# Reading the interface between a minibinder and a Nostoc DUF4359 protein

The starting design is a 94-residue minibinder that lays its first and third helices against the target, a DUF4359 domain-containing protein from Nostoc.

Starting design: SNKTRAEIALDEIRGVEEYFDWAFEFYGDKAKENRGDGKKYRKYKRIVKKLRKYRKSFRKMAAYFLKNKDLNDKENWEQFEEKYEEFLELLLNL

Target: MSQISAHIPSSIASFSVISQIARKIRIVPLAFLLISTVPTWFLTEAIAPQVVRAYTARVDLAIDRLPEENYETILRRAEAAARAAAQRSFDQDILVTDVSIIISVQSYGAIAPVLTLEVSRPEWRNRPDAQNWATYFKTARSLLFFEK

Predicted structure:
Amino acid sequence: MSQISAHIPSSIASFSVISQIARKIRIVPLAFLLISTVPTWFLTEAIAPQVVRAYTARVDLAIDRLPEENYETILRRAEAAARAAAQRSFDQDILVTDVSIIISVQSYGAIAPVLTLEVSRPEWRNRPDAQNWATYFKTARSLLFFEK
Amino acid sequence: SNKTRAEIALDEIRGVEEYFDWAFEFYGDKAKENRGDGKKYRKYKRIVKKLRKYRKSFRKMAAYFLKNKDLNDKENWEQFEEKYEEFLELLLNL
């Protein structure tokens, strides 16, 4: 059977006209609907629920600032966390084509974002290095080490 | 890299805008996650309201300096940095 169901006209006017006509001819409205819709519905449900789609894995991870930790050390830990999260995301689901990772740091009840890592699977496979793909929040040092 | 004072100030302004973009999403999501807890929900909604107010105030201050002051001048730059630090304090006390 042809793919008629996949190409049901999207014209709402077509469906409106049919329903008005069916009101006047009350004898066969159900059969008319069954011809046009039921096979379509079963075919798409039987096959479409298994359609698998590529997607972006999104990870938001907070790490704690260690006592007396300087910003450079925090940044290296954030990069290591981002690398691990990216690798884990790609390894756990082949349908992940991109990752979007935000690493935040918590200090004394405040929280500040430090970096985002946004990268595709091919880019990551070619260079699995958080430093290369990360974008850094310029306010992170100021917010985490603010001294009045 | 060798950045001028004006370039440093522009980077700081840009960085605060990036922080606000993140903060609106972060605290907005916290509010959604806590809809069943009225006390926490109101807390996070209040923080989002503060962020709107602070972003508006920050943009007004930044625009004033960018339009009216040579930020490569040390005295002007130091005045800007003082205002910038005042805004950092607001962000630490949400």
């Amino acid at each position: 059977m042809s793919q008629i169901s996949a190409h049901i006209p999207s014209s709402i006017a077509s469906f409106s006209v049919i329903s008005q006509i069916a009101r006047k001819i009350r004898i066969v409205p159900l059969a008319f609907l069954l011809i046009s819709t039921v096979p379509t519905w079963f075919l798409t449900e039987a096959i479409a629920p298994q359609v698998v789609r590529a997607y972006t894995a999104r990870v938001d991870l907070a790490i704690d600032r260690l006592p007396e930790e300087n910003y450079e050390t925090i940044l290296r830990r954030a990069e290591a966390a981002a690398r691990a999260a990216a690798q884990r995301s790609f390894d756990q689901d082949i349908l992940v084509t991109d990752v979007s990772i935000i690493i935040s740091v918590q200090s004394y009840g405040a929280i500040a974002p430090v970096l985002t890592l946004e990268v595709s699977r091919p880019e990551w496979r070619n260079r699995p290095d958080a430093q290369n793909w990360a974008t850094y929040f310029k306010t992170a040092r100021s917010l985490l080490f603010f001294e009045k | 890299s060798n950045k001028t004072r004006a370039e440093i100030a522009l980077d700081e302004i840009r960085g605060v805008e990036e922080y606000f973009d993140w903060a609106f999403e972060f605290y907005g999501d916290k509010a959604k996650e806590n809809r069943g807890d009225g006390k926490k929900y109101r807390k996070y909604k209040r923080i989002v309201k503060k962020l709107r107010k602070y972003r508006k105030s920050f943009r007004k201050m930044a625009a004033y300096f960018l339009k009216n002051k040579d930020l490569n001048d040390k005295e002007n730059w130091e005045q800007f940095e003082e205002k910038y630090e005042e805004f950092l304090e607001l962000l630490l006390n949400l």

On binder helix 1, E18 rests against target F137, Y19 against target P113 and L143, W22 against target I102, P113 and F137, and F26 against target I111. On binder helix 3, E85, L88, E89, L91 and L92 together cover the target's S142, L143 and F146, and E89 forms a salt bridge with target K148.

Every structure and outcome here comes from computation, with nothing measured at the bench. Each variant carries one binder mutation, made in the best design so far and compared with it.

## 1. Y84R

Q: What does Y84R, on helix 3, do?

A: Predicted affinity increases, and R84 is carried forward. The tyrosine only grazes target T139 and S142, and the arginine grazes just S142. Elsewhere, binder V16 gains contact with target T139, while binder L91 loosens from target L143. The benefit may therefore come from how the helices settle.

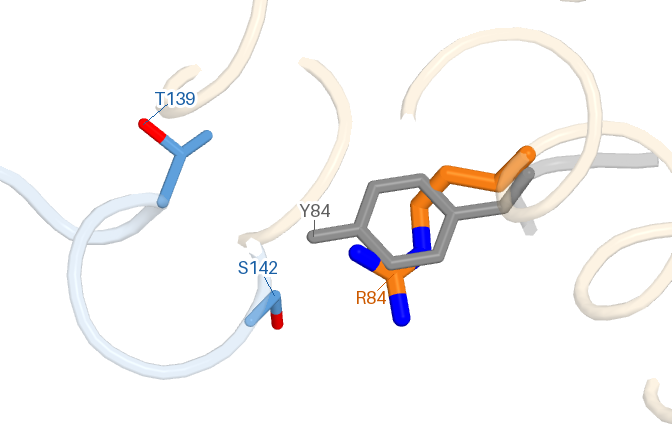
Y84R near target T139 and S142, with the old side chain gray, the new one orange and target residues blue. These views use one predicted model apiece and draw its polar contacts as dashes; the discussion ignores those that don't recur across predictions.

## 2. F26G

Q: How does F26G, on helix 1, fare?

A: The variant is far less likely to bind, by the model. Phenylalanine leans on I111 in a target strand, whereas glycine has no side chain to offer, and the binder can no longer be placed reliably. Glycine may also destabilize the helix. F26 stays.

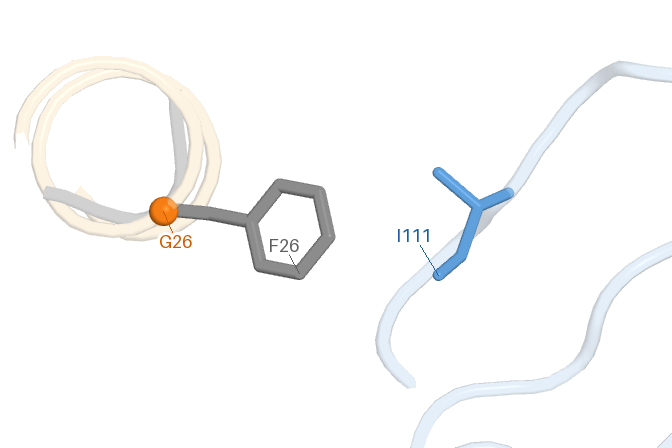
F26G beside target I111, with the variant laid onto the earlier design's pose.

## 3. L88N

Q: What follows from L88N, on helix 3?

A: A large predicted loss, so L88 stays. Leucine nestles against target L143 and F146; with asparagine, the binder's placement becomes uncertain. The side chains are similar in size, which suggests that the trouble is a polar amide facing a greasy surface.

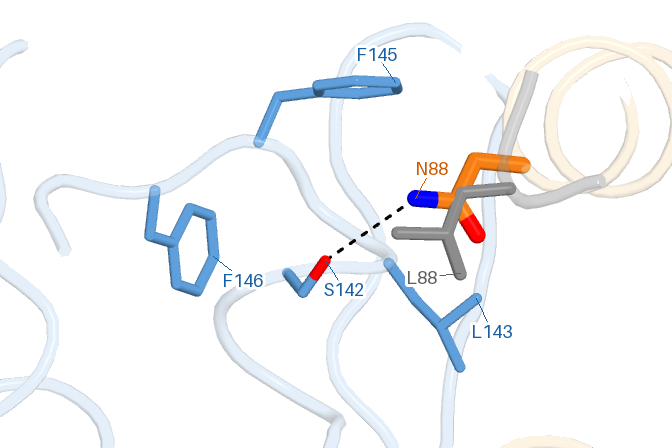
L88N with target S142, L143, F145 and F146.

## 4. E89D

Q: Does E89D, exchanging acids on helix 3, change anything?

A: The modelled interaction gets weaker, and E89 stays. Both acids touch F146 in a target loop, so although aspartate is one carbon shorter, the contacts do not explain the difference.

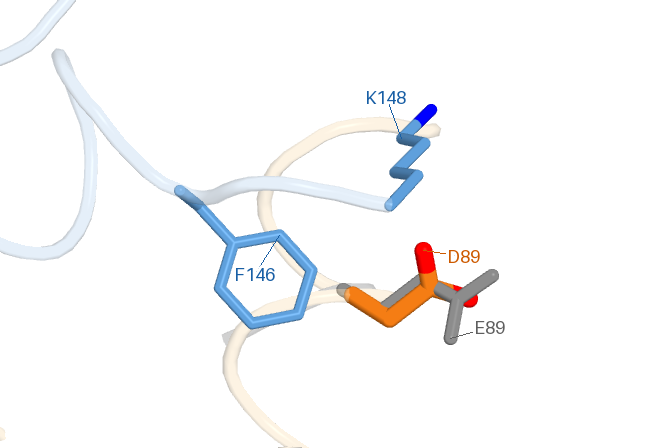
E89D with target F146 and K148.

## 5. W22D

Q: What is the effect of W22D, on helix 1?

A: Predicted affinity decreases sharply. Tryptophan spans target I102, I111, P113 and F137, while the aspartate variant finds no dependable pose. A small, charged group probably cannot stand in for a broad ring on this hydrophobic patch. W22 is retained.

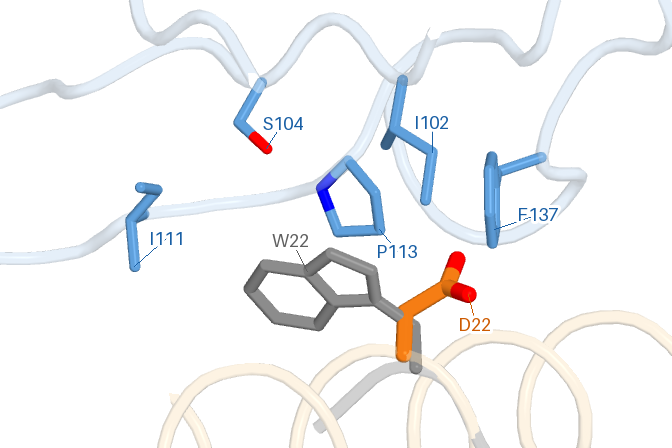
W22D laid onto the earlier design's pose, with target I102, S104, I111, P113 and F137.

## 6. E18Q

Q: Where does E18Q, on helix 1, leave the design?

A: Predicted affinity is about the same, and E18 stays. Glutamate here only brushes target Y136, F137 and K138. Glutamine lies against F137 and hydrogen-bonds to the backbone of the other two, but binder V16 loses its contact with target T139. These changes may cancel out.

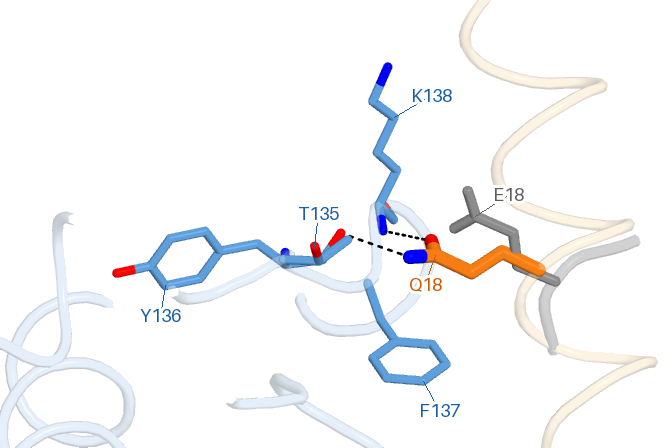
E18Q with target T135, Y136, F137 and K138.

## 7. Y19N

Q: What happens with Y19N, on helix 1?

A: The predicted effect is strongly negative, so Y19 remains. Tyrosine sits against target P113 and L143, linking a strand to a helix. With asparagine, no convincing arrangement of the complex emerges, plausibly because a short amide cannot cover both nonpolar residues.

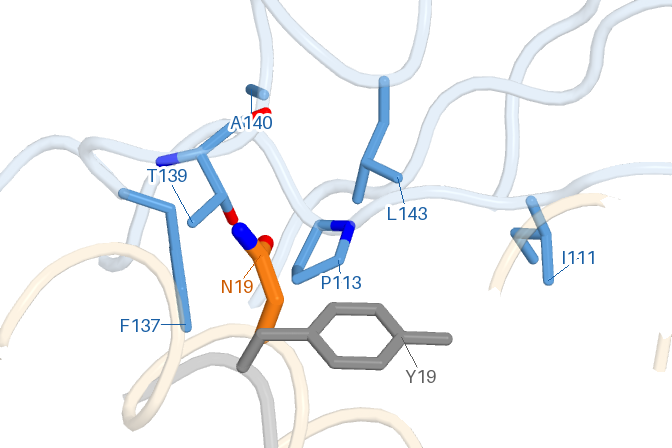
Y19N laid onto the earlier design's pose, among target residues including P113, F137 and L143.

## 8. R14E

Q: What does the charge reversal R14E do on helix 1?

A: The modelled interaction gets stronger, and E14 is carried forward. Arginine has no lasting partner on the target, whereas glutamate forms a salt bridge with target K138. Binder E18 also gains a hydrogen bond to that lysine's backbone. Complementary charge likely helps secure this target loop.

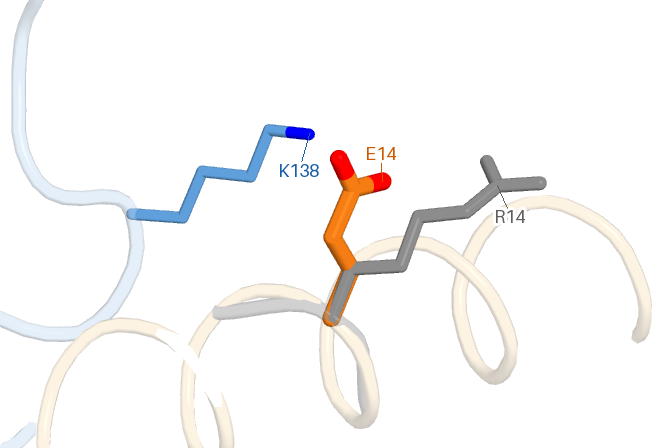
R14E beside target K138.

## 9. E89D

Q: With E14 now in the binder, how does E89D fare?

A: Again there is a predicted loss, and E89 stays. Either acid still meets target F146. The contacts give no reason, but the same outcome in two backgrounds hints that glutamate's extra reach, or its greater preference for helices, matters.

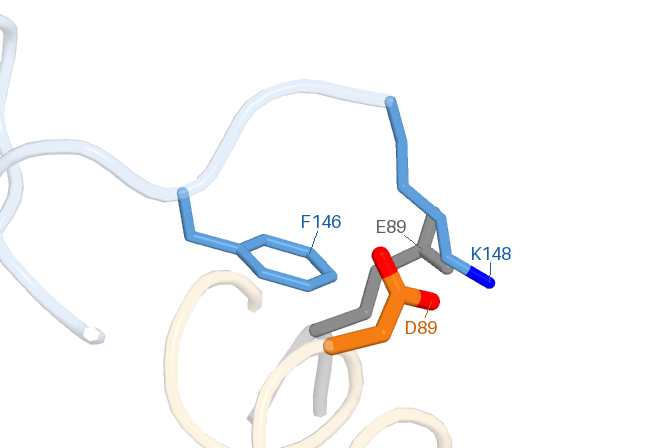
E89D alongside target F146 and K148.

## 10. G15Y

Q: What comes of G15Y, on helix 1?

A: Predicted affinity falls steeply, so G15 stays. Glycine lightly touches target K138 and T139. Tyrosine presses on that lysine, which loses both its salt bridge with binder E14 and its backbone hydrogen bond with binder E18. The ring seems to crowd out its neighbours' interactions.

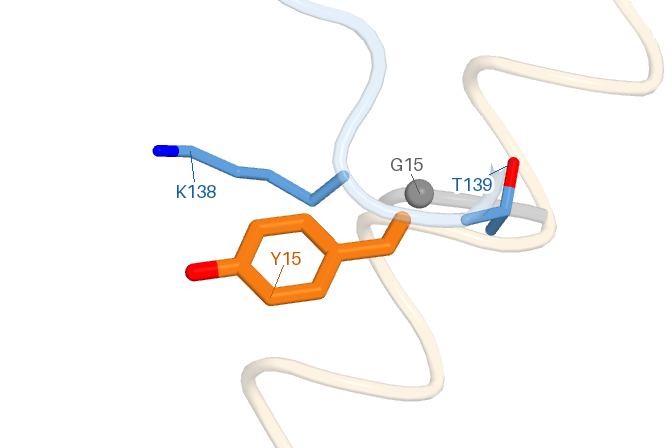
G15Y with target K138 and T139.

## 11. N2P

Q: What about N2P, in the binder's opening loop?

A: The predicted effect is neutral, and N2 stays. Neither asparagine nor proline holds a contact with the target. Binder D11 comes to rest against target K138, with no evident benefit.

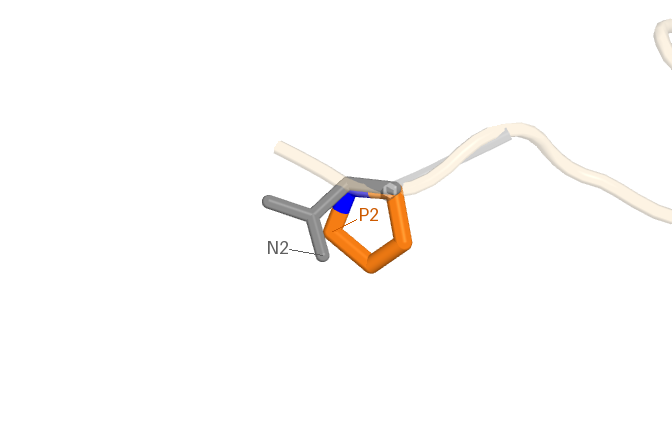
N2P with the old binder laid onto the new pose and no target residue close enough to draw.

## 12. F26R

Q: How does the design respond to F26R, on helix 1?

A: By the model, it is less likely to bind, so F26 remains. Arginine still reaches target I111, but the binder shifts position. Its long carbon chain may partly replace the ring, which would fit a milder loss than glycine causes.

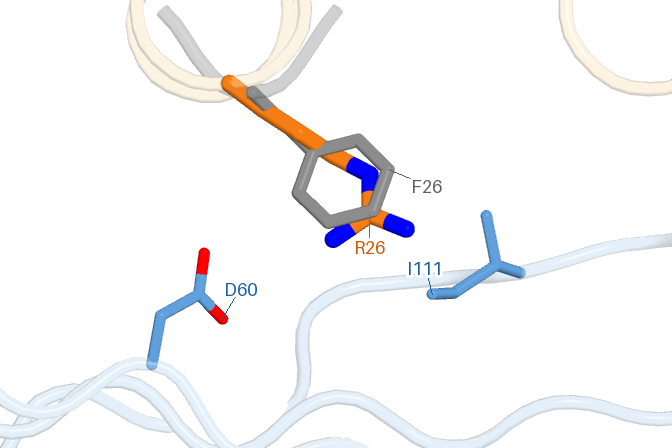
F26R with target D60 and I111.

## 13. E14A

Q: What does E14A, on helix 1, bring?

A: Predicted affinity decreases, and E14 is kept. The salt bridge with target K138 disappears, and alanine makes no stable contact in its place. This suggests that R14E helps by supplying an acid, beyond any effect of removing arginine.

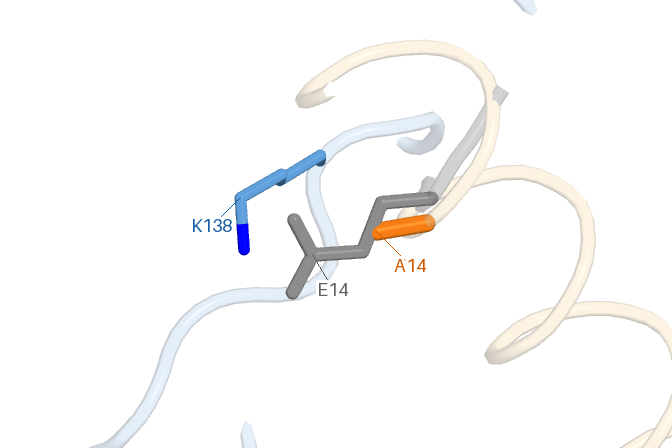
E14A beside target K138.

## 14. E18W

Q: How does E18W, on helix 1, turn out?

A: The modelled interaction gets much weaker, and E18 remains. Glutamate touches target F137 and hydrogen-bonds to the backbone of target K138. Tryptophan lacks that bond but spreads over target T116, T135, Y136 and F137, while binder D11 gains a salt bridge with target K138. Given that glutamine is tolerated, this site appears to prefer a slender, polar side chain to broader coverage.

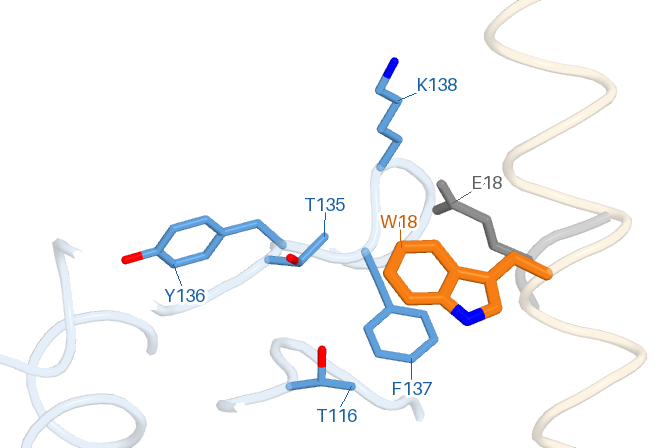
E18W with target T116, T135, Y136, F137 and K138.

## 15. F26Y

Q: What is the result of F26Y, on helix 1?

A: Predicted affinity is essentially unchanged, and F26 stays. Both rings lie against target I111. Set beside glycine and arginine, tyrosine suggests that the aromatic ring is what counts, with the hydroxyl making little difference.

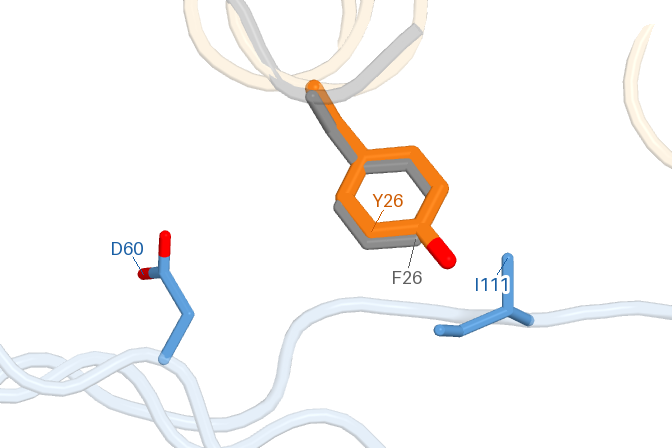
F26Y with target D60 and I111.

## 16. L91I

Q: Does L91I, exchanging isomers on helix 3, matter?

A: It gives a predicted gain, and I91 is carried forward. Leucine only skims target L143, whereas isoleucine fits against it, restoring the contact that loosens with Y84R. Branching nearer the backbone probably suits the available space better.

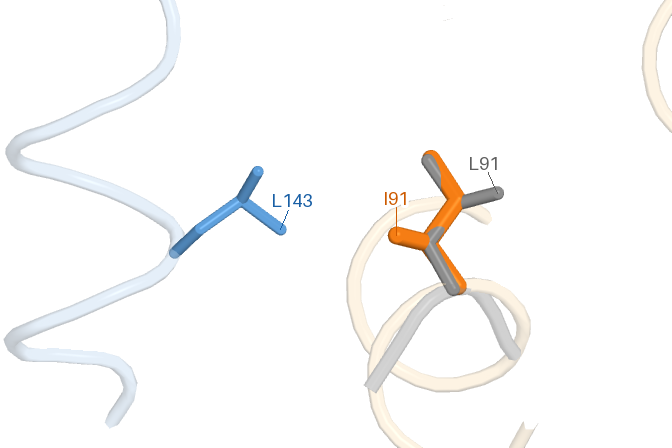
L91I beside target L143.

## 17. R84S

Q: What does R84S do on helix 3?

A: The predicted effect is negative, so R84 stays. Arginine brushes target S142, while serine keeps no contact with the target. So faint a touch explains little, especially since tyrosine makes it too and also trails arginine.

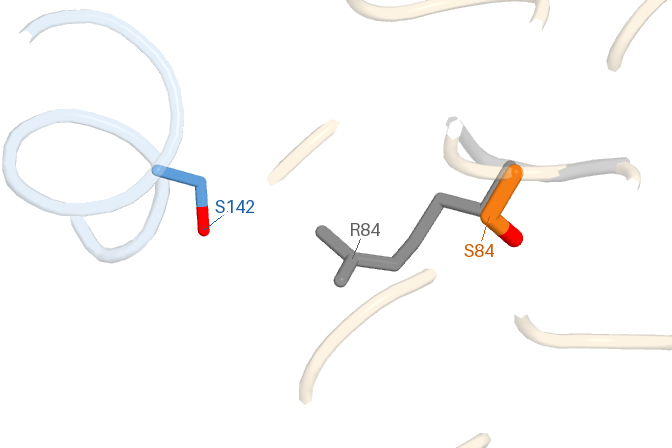
R84S beside target S142.

## What this target wants from a binder

The best design overall combines Y84R, R14E and L91I. Its interface is confidently predicted, and by the model it is far more likely to bind than the starting design.

Final design: SNKTRAEIALDEIEGVEEYFDWAFEFYGDKAKENRGDGKKYRKYKRIVKKLRKYRKSFRKMAAYFLKNKDLNDKENWEQFEEKREEFLELILNL

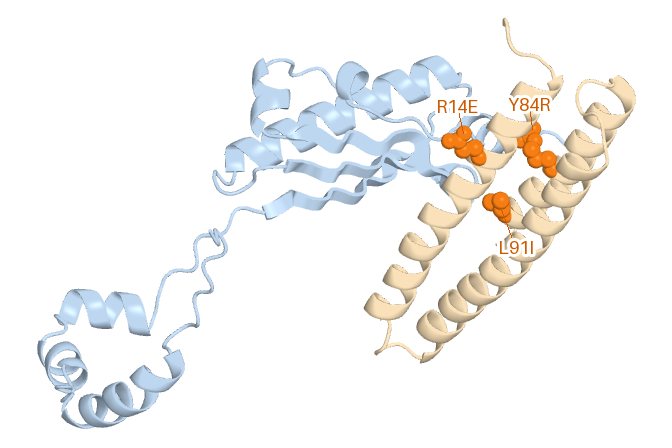
The whole final complex, with the target pale blue, the binder pale orange and side chains that differ from the start as orange spheres.

The predictions favor a hydrophobic core built from two binder helices. Helix 1 supplies aromatic rings: Y19 for target P113 and L143, W22 for target I102, I111, P113 and F137, and phenylalanine or tyrosine at 26 for target I111. Helix 3 supplies aliphatic side chains: L88 and the untested L92 for target L143 and F146, and I91 for target L143.

Around that core, they favor glutamate at binder position 14 to pair with target K138, and a slender hydrogen-bonding side chain at 18. Glutamate at 89 and arginine at 84 are also preferred, for less clear reasons.

The binder changes to avoid, by these predictions, are removing the rings at 19, 22 or 26, making 88 polar, shortening the acid at 89, and placing bulky rings at 15 or 18, beside the target's K138 loop.